User: What surface of bacterial V/A-type H+-transporting ATPase subunit F is there for this 69-residue minibinder to cover?

Target: MKMFLISDNTDTLTGMRLAGIEGIVLHQREEVLERLKQLIEDKDIGIILITELLAEKIRDELKEIRLSTATPIIVEIPDRHGSRRPLDFITGYIRESIGIKI

Starting binder: SSSDFQKFLKGAIREVKDKMKELNDLDEKKKKGKFSKSDRKKYNALMAQVIAILAKIIFAKKQEEEDDD

This is the structural model for those sequences.
């Protein structure tokens, strides 16, 4: 099982590559949608990571994809420009998304 | 819902908690204006590692639910 990142910025891509996760930087919603379609057909990819900025541009399409296929799992990466500290945001995301207290 | 899944989950949550502590320490360093280029690289790497662990937890939890059906 592989993960693949779609990012709006190079800093996120660099960080993910250091963690052993390949990805691409895209800026336009049409490019993101075309790449998503290719990734969904890739049987080796179980998880797609996407930055919040790009996810917001394709919210309706993400909803439809999640309803139509069980895999890959699409995980939205939090936007660091939010008003909260990374610790608080990640803890809340875990609680709401998977129901585990940290 | 095996004991192996629960053991994996406990270890993964502990690792996330430890890495989040490091992230908080770096965030405090940033507030004090002492955030170097090296600190930024470490911060980004830790964030990526936490996200990777969380994604694995989500995937494993989904597999557990399908097996229980």
């Amino acid at each position: 099982m592989k993960m693949f990142l779609i990012s709006d910025n190079t800093d996120t891509l660099t960080g993910m590559r250091l963690a052993g996760i390949e990805g691409i930087v895209l800026h336009q919603r049409e490019e993101v949608l075309e790449r998503l379609k290719q990734l969904i057909e890739d049987k080796d990819i179980g998880i797609i990571l996407i930055t919040e900025l790009l996810a917001e541009k394709i919210r309706d399409e993400l909803k439809e994809i999640r309803l139509s296929t069980a895999t890959p799992i699409i995980v939205e990466i939090p936007d660091r420009h939010g008003s909260r500290r990374p610790l608080d945001f990640i803890t809340g995301y875990i609680r709401e998304s998977i129901g585990i207290k940290i | 819902s095996s004991s192996d899944f629960q053991k994996f989950l406990k270890g993964a949550i502990r690792e996330v908690k430890d890495k989040m502590k490091e992230l908080n320490d770096l965030d405090e360093k940033k507030k004090k204006g002492k955030f170097s280029k090296s600190d930024r690289k470490k911060y980004n790497a830790l964030m990526a590692q936490v996200i990777a662990i969380l994604a694995k937890i989500i995937f494993a939890k989904k597999q557990e639910e399908e097996d229980d059906d």

Expert: The site combines strands carrying the target's Met3, Ile47 and Val75, helical stretches around Asp11 to Ala19 and Leu87 to Ile98, and nearby loops. The starting binder has no reliable placement on it. All structures and binding outcomes here are computed estimates, not measurements.

User: What does mutating the binder's alanine 45 to glutamine do?

Expert: Predicted binding is essentially unchanged. A longer, polar side chain on the second helix leaves the placement uncertain, and the starting design remains the incumbent, the best so far.

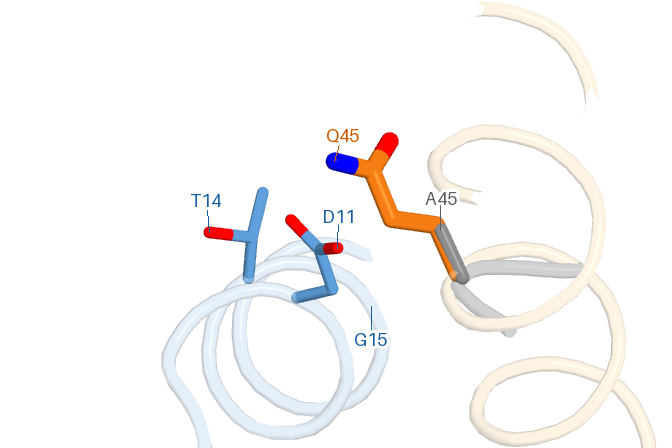
Alanine 45 (gray) to glutamine (orange), with target Asp11, Thr14 and Gly15 (blue) and the old binder overlaid on the new pose. These views use one predicted model apiece and draw its polar contacts as dashes; the text counts only contacts that most of the models share.

User: And phenylalanine 59 to methionine?

Expert: This variant is predicted to bind about as well as the incumbent. A flexible hydrophobic chain replaces a ring on the second helix, and neither version docks convincingly.

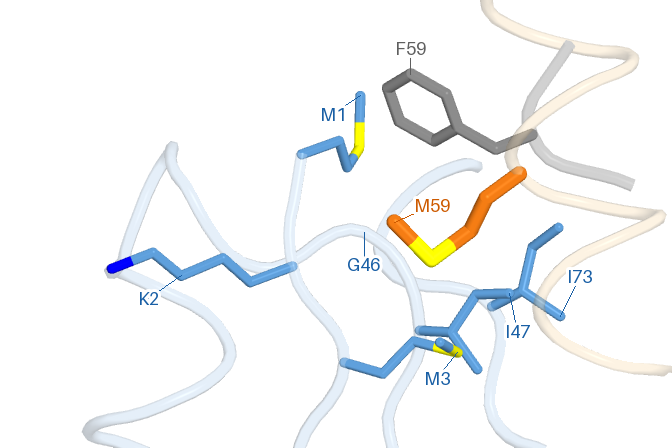
Phenylalanine 59 to methionine, with target Met1, Ile47 and Ile73.

User: What about lysine 56 to glutamate?

Expert: Predicted binding is weaker. The mutation turns a positive charge on the second helix negative, but without a trustworthy pose, no contact explains the loss.

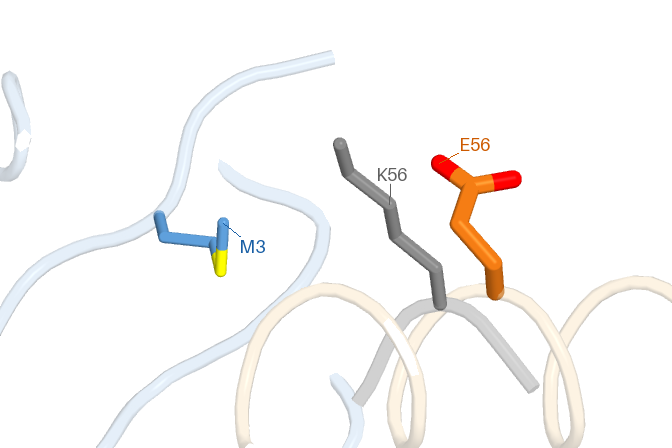
Lysine 56 to glutamate, with target Met3.

User: How does alanine 55 to glutamine fare?

Expert: It is predicted to diminish binding. This second-helix position may tolerate bulk or polarity poorly, though the placement is too uncertain to show why.

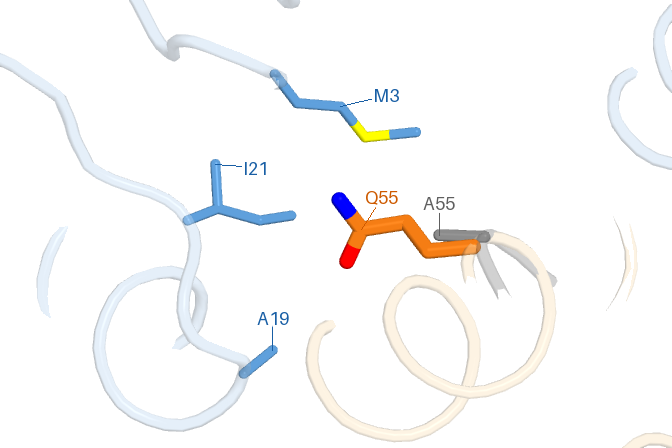
Alanine 55 to glutamine, with target Met3, Ala19 and Ile21 and the old binder overlaid on the new pose.

User: Alanine 48 to arginine?

Expert: The mutation is predicted to destabilize the complex. A long, charged side chain on the second helix may be harder to accommodate than a methyl group, but there are no dependable contacts to confirm that.

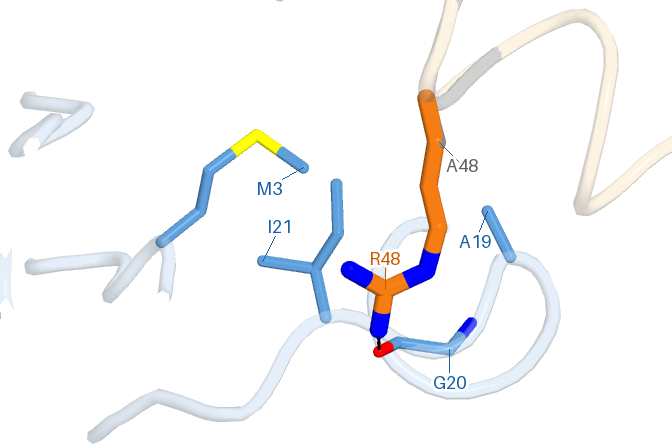
Alanine 48 to arginine, with target Met3, Ala19 and Ile21 and the old binder overlaid on the new pose.

User: What happens with isoleucine 58 to valine?

Expert: Predicted binding holds steady. Valine keeps a branched hydrophobic side chain on the second helix, one carbon smaller, and the docking stays unresolved.

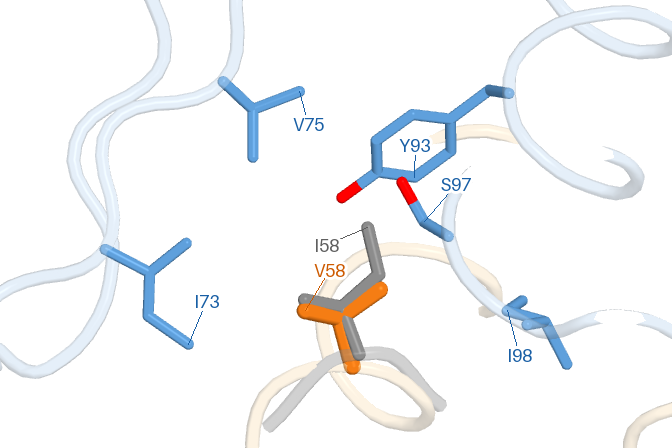
Isoleucine 58 to valine, with target Ile73, Tyr93 and Ile98.

User: And leucine 9 to phenylalanine?

Expert: It makes little difference to predicted binding. An aromatic ring here on the first helix does not settle the pose, so the starting design is still the incumbent.

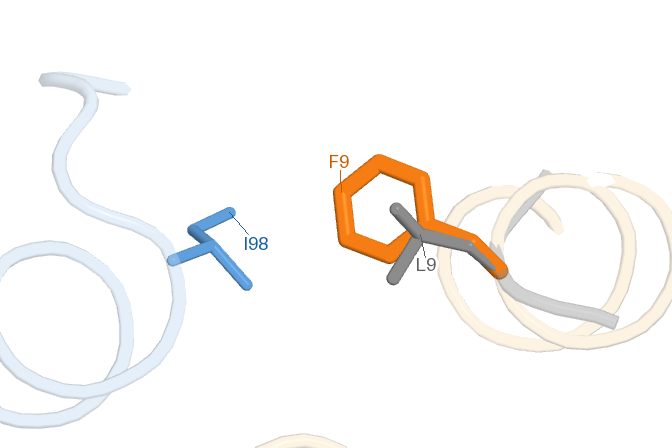
Leucine 9 to phenylalanine, with target Ile98 and the old binder overlaid on the new pose.

User: What about phenylalanine 59 to tyrosine?

Expert: Predicted binding is stronger, and this variant becomes the incumbent. The previously unplaced binder now has a defined pose, with Tyr59 resting against the target's Met1, Gly46, Ile47 and Ile73. The ring suits that largely hydrophobic patch, yet phenylalanine and methionine are hydrophobic too. The hydroxyl presumably makes the difference, perhaps by suiting a partly exposed edge, although no hydrogen bond is evident.

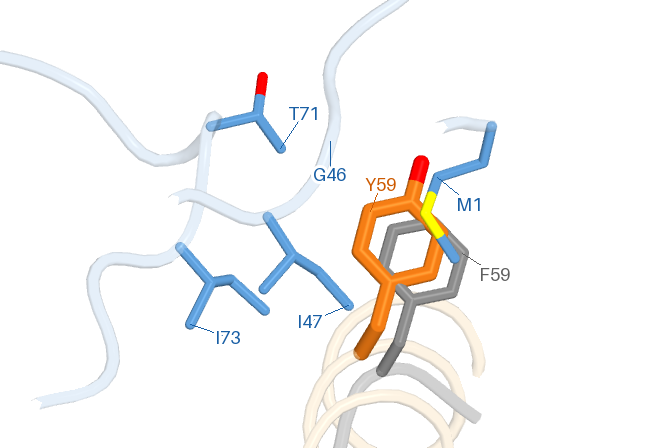
Phenylalanine 59 to tyrosine, with target Met1, Gly46, Ile47 and Ile73.

User: How does arginine 40 to lysine compare?

Expert: Predicted binding is about the same, so arginine stays. On the second helix, Arg40 has no consistent partner, whereas lysine forms a salt bridge with the target's Asp11. Binder Tyr43 gains contact with target Pro86, binder Ile51 loses target Ile90, and binder Lys61 moves its hydrogen bond from the backbone of target Ser97 to that of Ile98. These changes may cancel out.

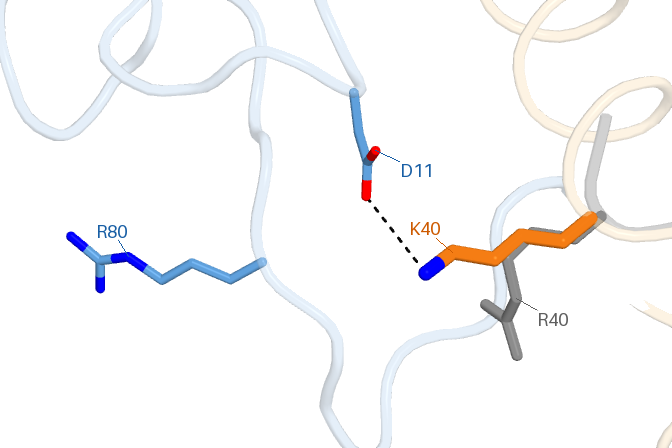
Arginine 40 to lysine, with target Asp11 and Arg80.

User: Lysine 17 to glutamine?

Expert: The complex is predicted to be about as stable as before. Both side chains reach from the first helix to the target's Ile102, suggesting that this contact needs no charge. Binder Lys61 loses its hydrogen bond to target Ser97, and binder Lys62 leaves target Ala70, at no apparent cost.

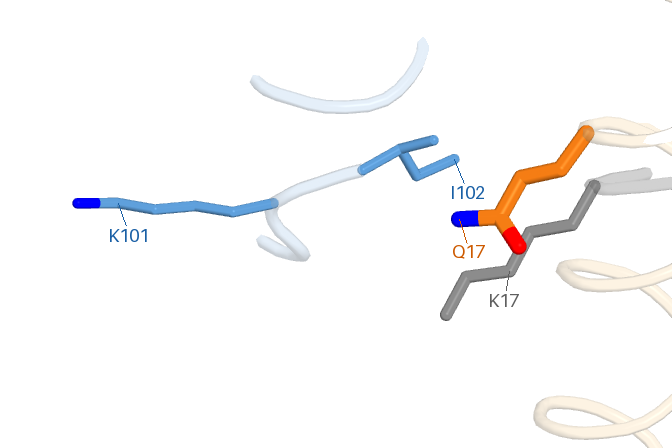
Lysine 17 to glutamine, with target Lys101 and Ile102.

User: What does asparagine 24 to tyrosine do?

Expert: It leaves predicted binding level. Asn24, on the first helix, only grazes the target's Leu87, while tyrosine lies against it and hydrogen bonds to the target's Thr91. Binder Val16 and Met20 gain target Ile94, but binder Leu54 and Lys62 lose target Ile90 and Ala70, respectively. Better local contacts need not improve the whole interface.

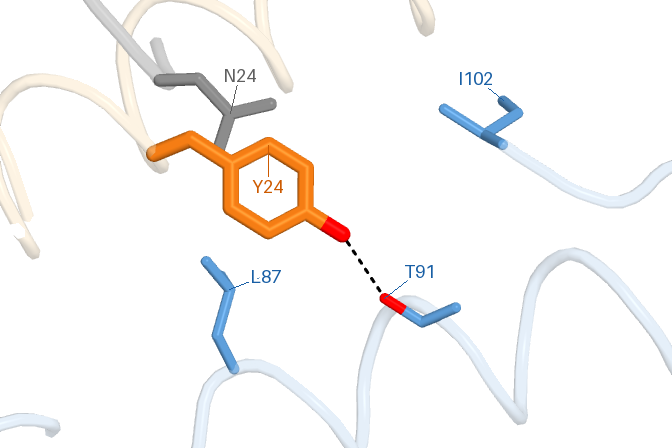
Asparagine 24 to tyrosine, with target Leu87, Thr91 and Ile102.

User: And phenylalanine 35 to tyrosine?

Expert: No real change in binding is predicted. Neither ring at this loop position engages the target consistently, so the hydroxyl probably has little to act on. Binder Ile51 loses contact with target Ile90, and the incumbent stays.

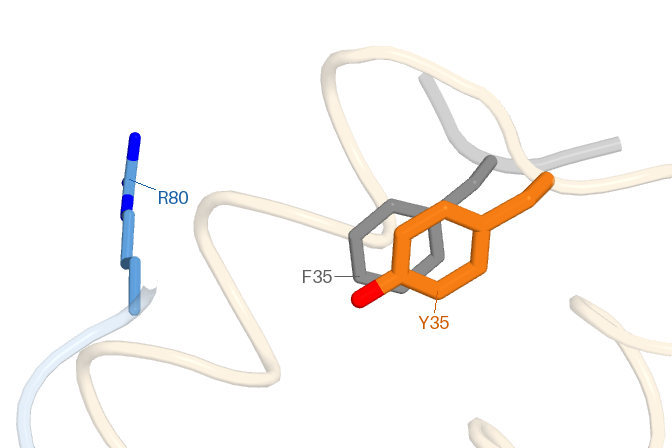
Phenylalanine 35 to tyrosine, with target Arg80.

User: What about arginine 40 to glutamine?

Expert: Predicted binding is much the same. Neither residue holds on to the target, which suggests the charge is dispensable in this pose. A new hydrogen bond from binder Lys61 to the backbone of target Ile98 brings no clear benefit.

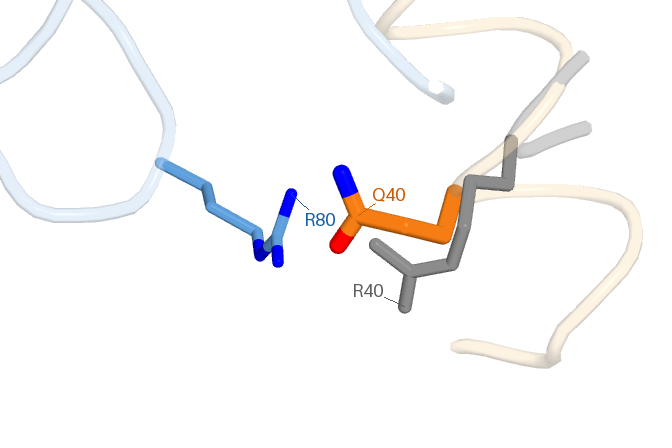
Arginine 40 to glutamine, with target Arg80.

User: How does methionine 47 to aspartate fare?

Expert: It is predicted to boost binding, and it joins Tyr59 in the incumbent. Met47, on the second helix, sits against the target's Pro86 and Ile90, whereas aspartate merely brushes Leu87 and the binder shifts. Binder Gln49, Ala55 and Ile58 gain packing against target Ala19, Val75 and Ile94, respectively. Binder Met20 and Leu23 leave target Ile90 and Leu87, and binder Asp27 loses its salt bridge to target Arg85. Since aspartate itself touches so little, the benefit probably comes from reseating the second helix.

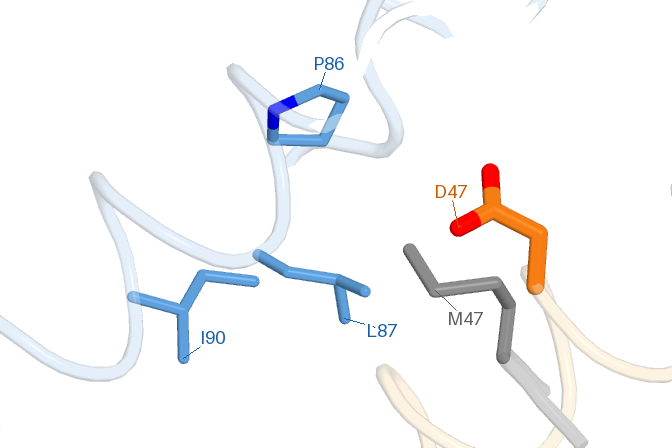
Methionine 47 to aspartate, with target Pro86, Leu87 and Ile90.

User: What does alanine 55 to glutamine do in this incumbent?

Expert: Predicted binding is far weaker, so alanine stays. Its methyl group nestles against the target's strand residues Ile47 and Val75, and with glutamine the binder no longer has a reliable pose. A longer, polar side chain likely cannot fit where the helix lies so close to a hydrophobic surface, which agrees with this mutation's earlier result.

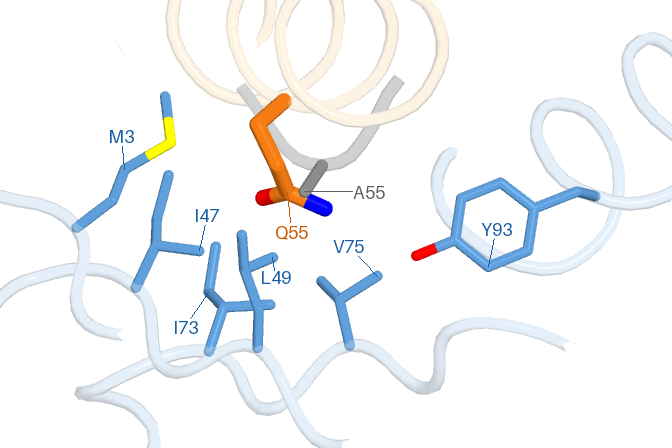
Alanine 55 to glutamine, with target Ile47, Leu49, Ile73 and Val75.

User: And alanine 45 to leucine?

Expert: This mutation is predicted to stabilize the complex and is carried forward. Alanine contacts the target's Gly15, and leucine extends to Met16 as well. Binder Lys41 gains a salt bridge with target Asp11, while binder Asn44 and Ala48 meet target Pro78 and Ile77, respectively. Hydrophobic reach may be what helps, as glutamine here is neutral, although that comparison comes from the starting design.

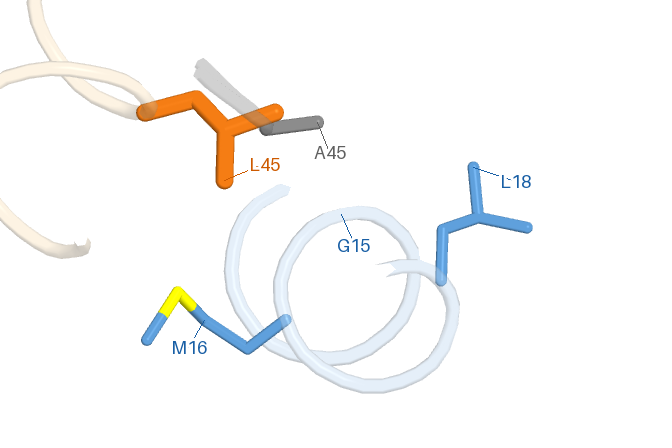
Alanine 45 to leucine, with target Gly15, Met16 and Leu18.

User: Asparagine 44 to leucine?

Expert: Predicted binding is far stronger, making this variant the incumbent. Asn44, on the second helix, touches the target's Pro78, but the pose shifts and leucine lies against the target's Asp11 and Thr14. Binder Ile13 and Val16 gain target Ile94 and Ile90, respectively. Binder Arg40 replaces Lys41 in the salt bridge to target Asp11, and binder Leu45 leaves target Gly15 and Met16. Leucine can cover the carbon portions of polar residues, and it plausibly favors a seating in which both binder helices pack well.

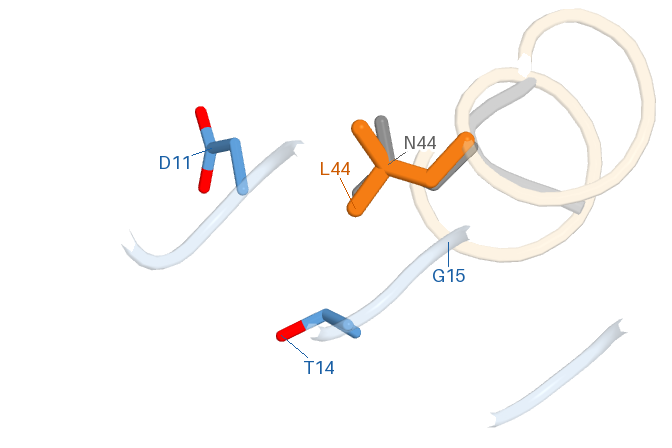
Asparagine 44 to leucine, with target Asp11, Thr14 and Gly15 and the old binder overlaid on the new pose.

User: What does arginine 40 to glutamine do in this incumbent?

Expert: Predicted binding hardly moves, and arginine stays. Its salt bridge with the target's Asp11 gives way to a glancing contact, while binder Asp27 gains target Arg84 and binder Ile13 loses target Ile94. The bridge seems to contribute little, perhaps because water competes for both charges.

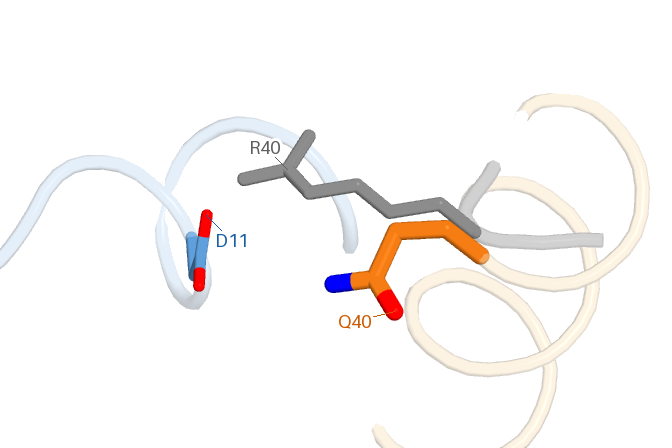
Arginine 40 to glutamine, with target Asp11.

User: Which design is best overall?

Expert: It combines phenylalanine 59 to tyrosine, methionine 47 to aspartate, alanine 45 to leucine and asparagine 44 to leucine. Its predicted binding is far stronger than the starting design's, and its interface is confidently modelled.

Final binder: SSSDFQKFLKGAIREVKDKMKELNDLDEKKKKGKFSKSDRKKYLLLDAQVIAILAKIIYAKKQEEEDDD

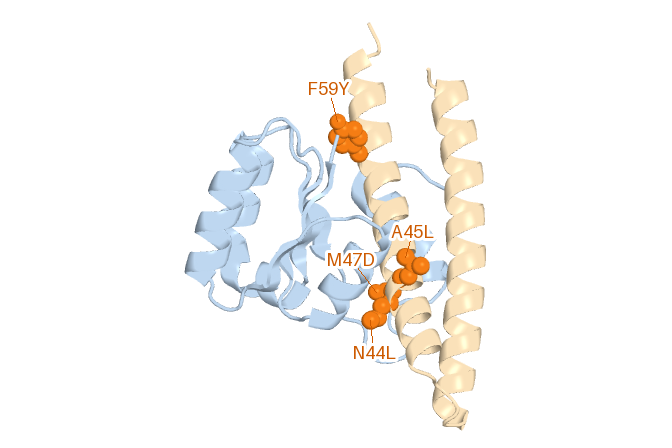
The whole final complex, with the target pale blue, the binder pale orange and the mutated side chains as orange spheres.

User: What does this target want from a binder?

Expert: The predictions favor a mostly hydrophobic helix face lying close against the target. At one end, binder Leu44 covers target Asp11 and Thr14, and binder Leu45 now covers target Leu18 and Ala19. At the other, tyrosine is preferred at binder position 59, against target Met1, Gly46, Ile47 and Ile73. Between them, small side chains appear to suit binder Ala48, facing target Gly15 and Met16, and especially binder Ala55, facing target Ile47 and Val75.

Larger hydrophobic residues fill out the interface. Binder Ile51 meets target Met16 and Ile77, while binder Ile13, Val16, Leu54, Ile57 and Ile58 cover the target helix from Ile90 to Ile98. Binder Asp47 ends up in salt bridges with target Arg80 and Arg85, so an acidic residue fits there, though its predicted benefit appears before those bridges do.

The predictions argue against glutamine at binder position 55 and, on evidence from the unplaced starting design alone, arginine at 48 or glutamate at 56. They give little reward for a salt bridge from position 40 or a hydrogen bond from position 24, and mostly favor mutations that change how the whole binder sits.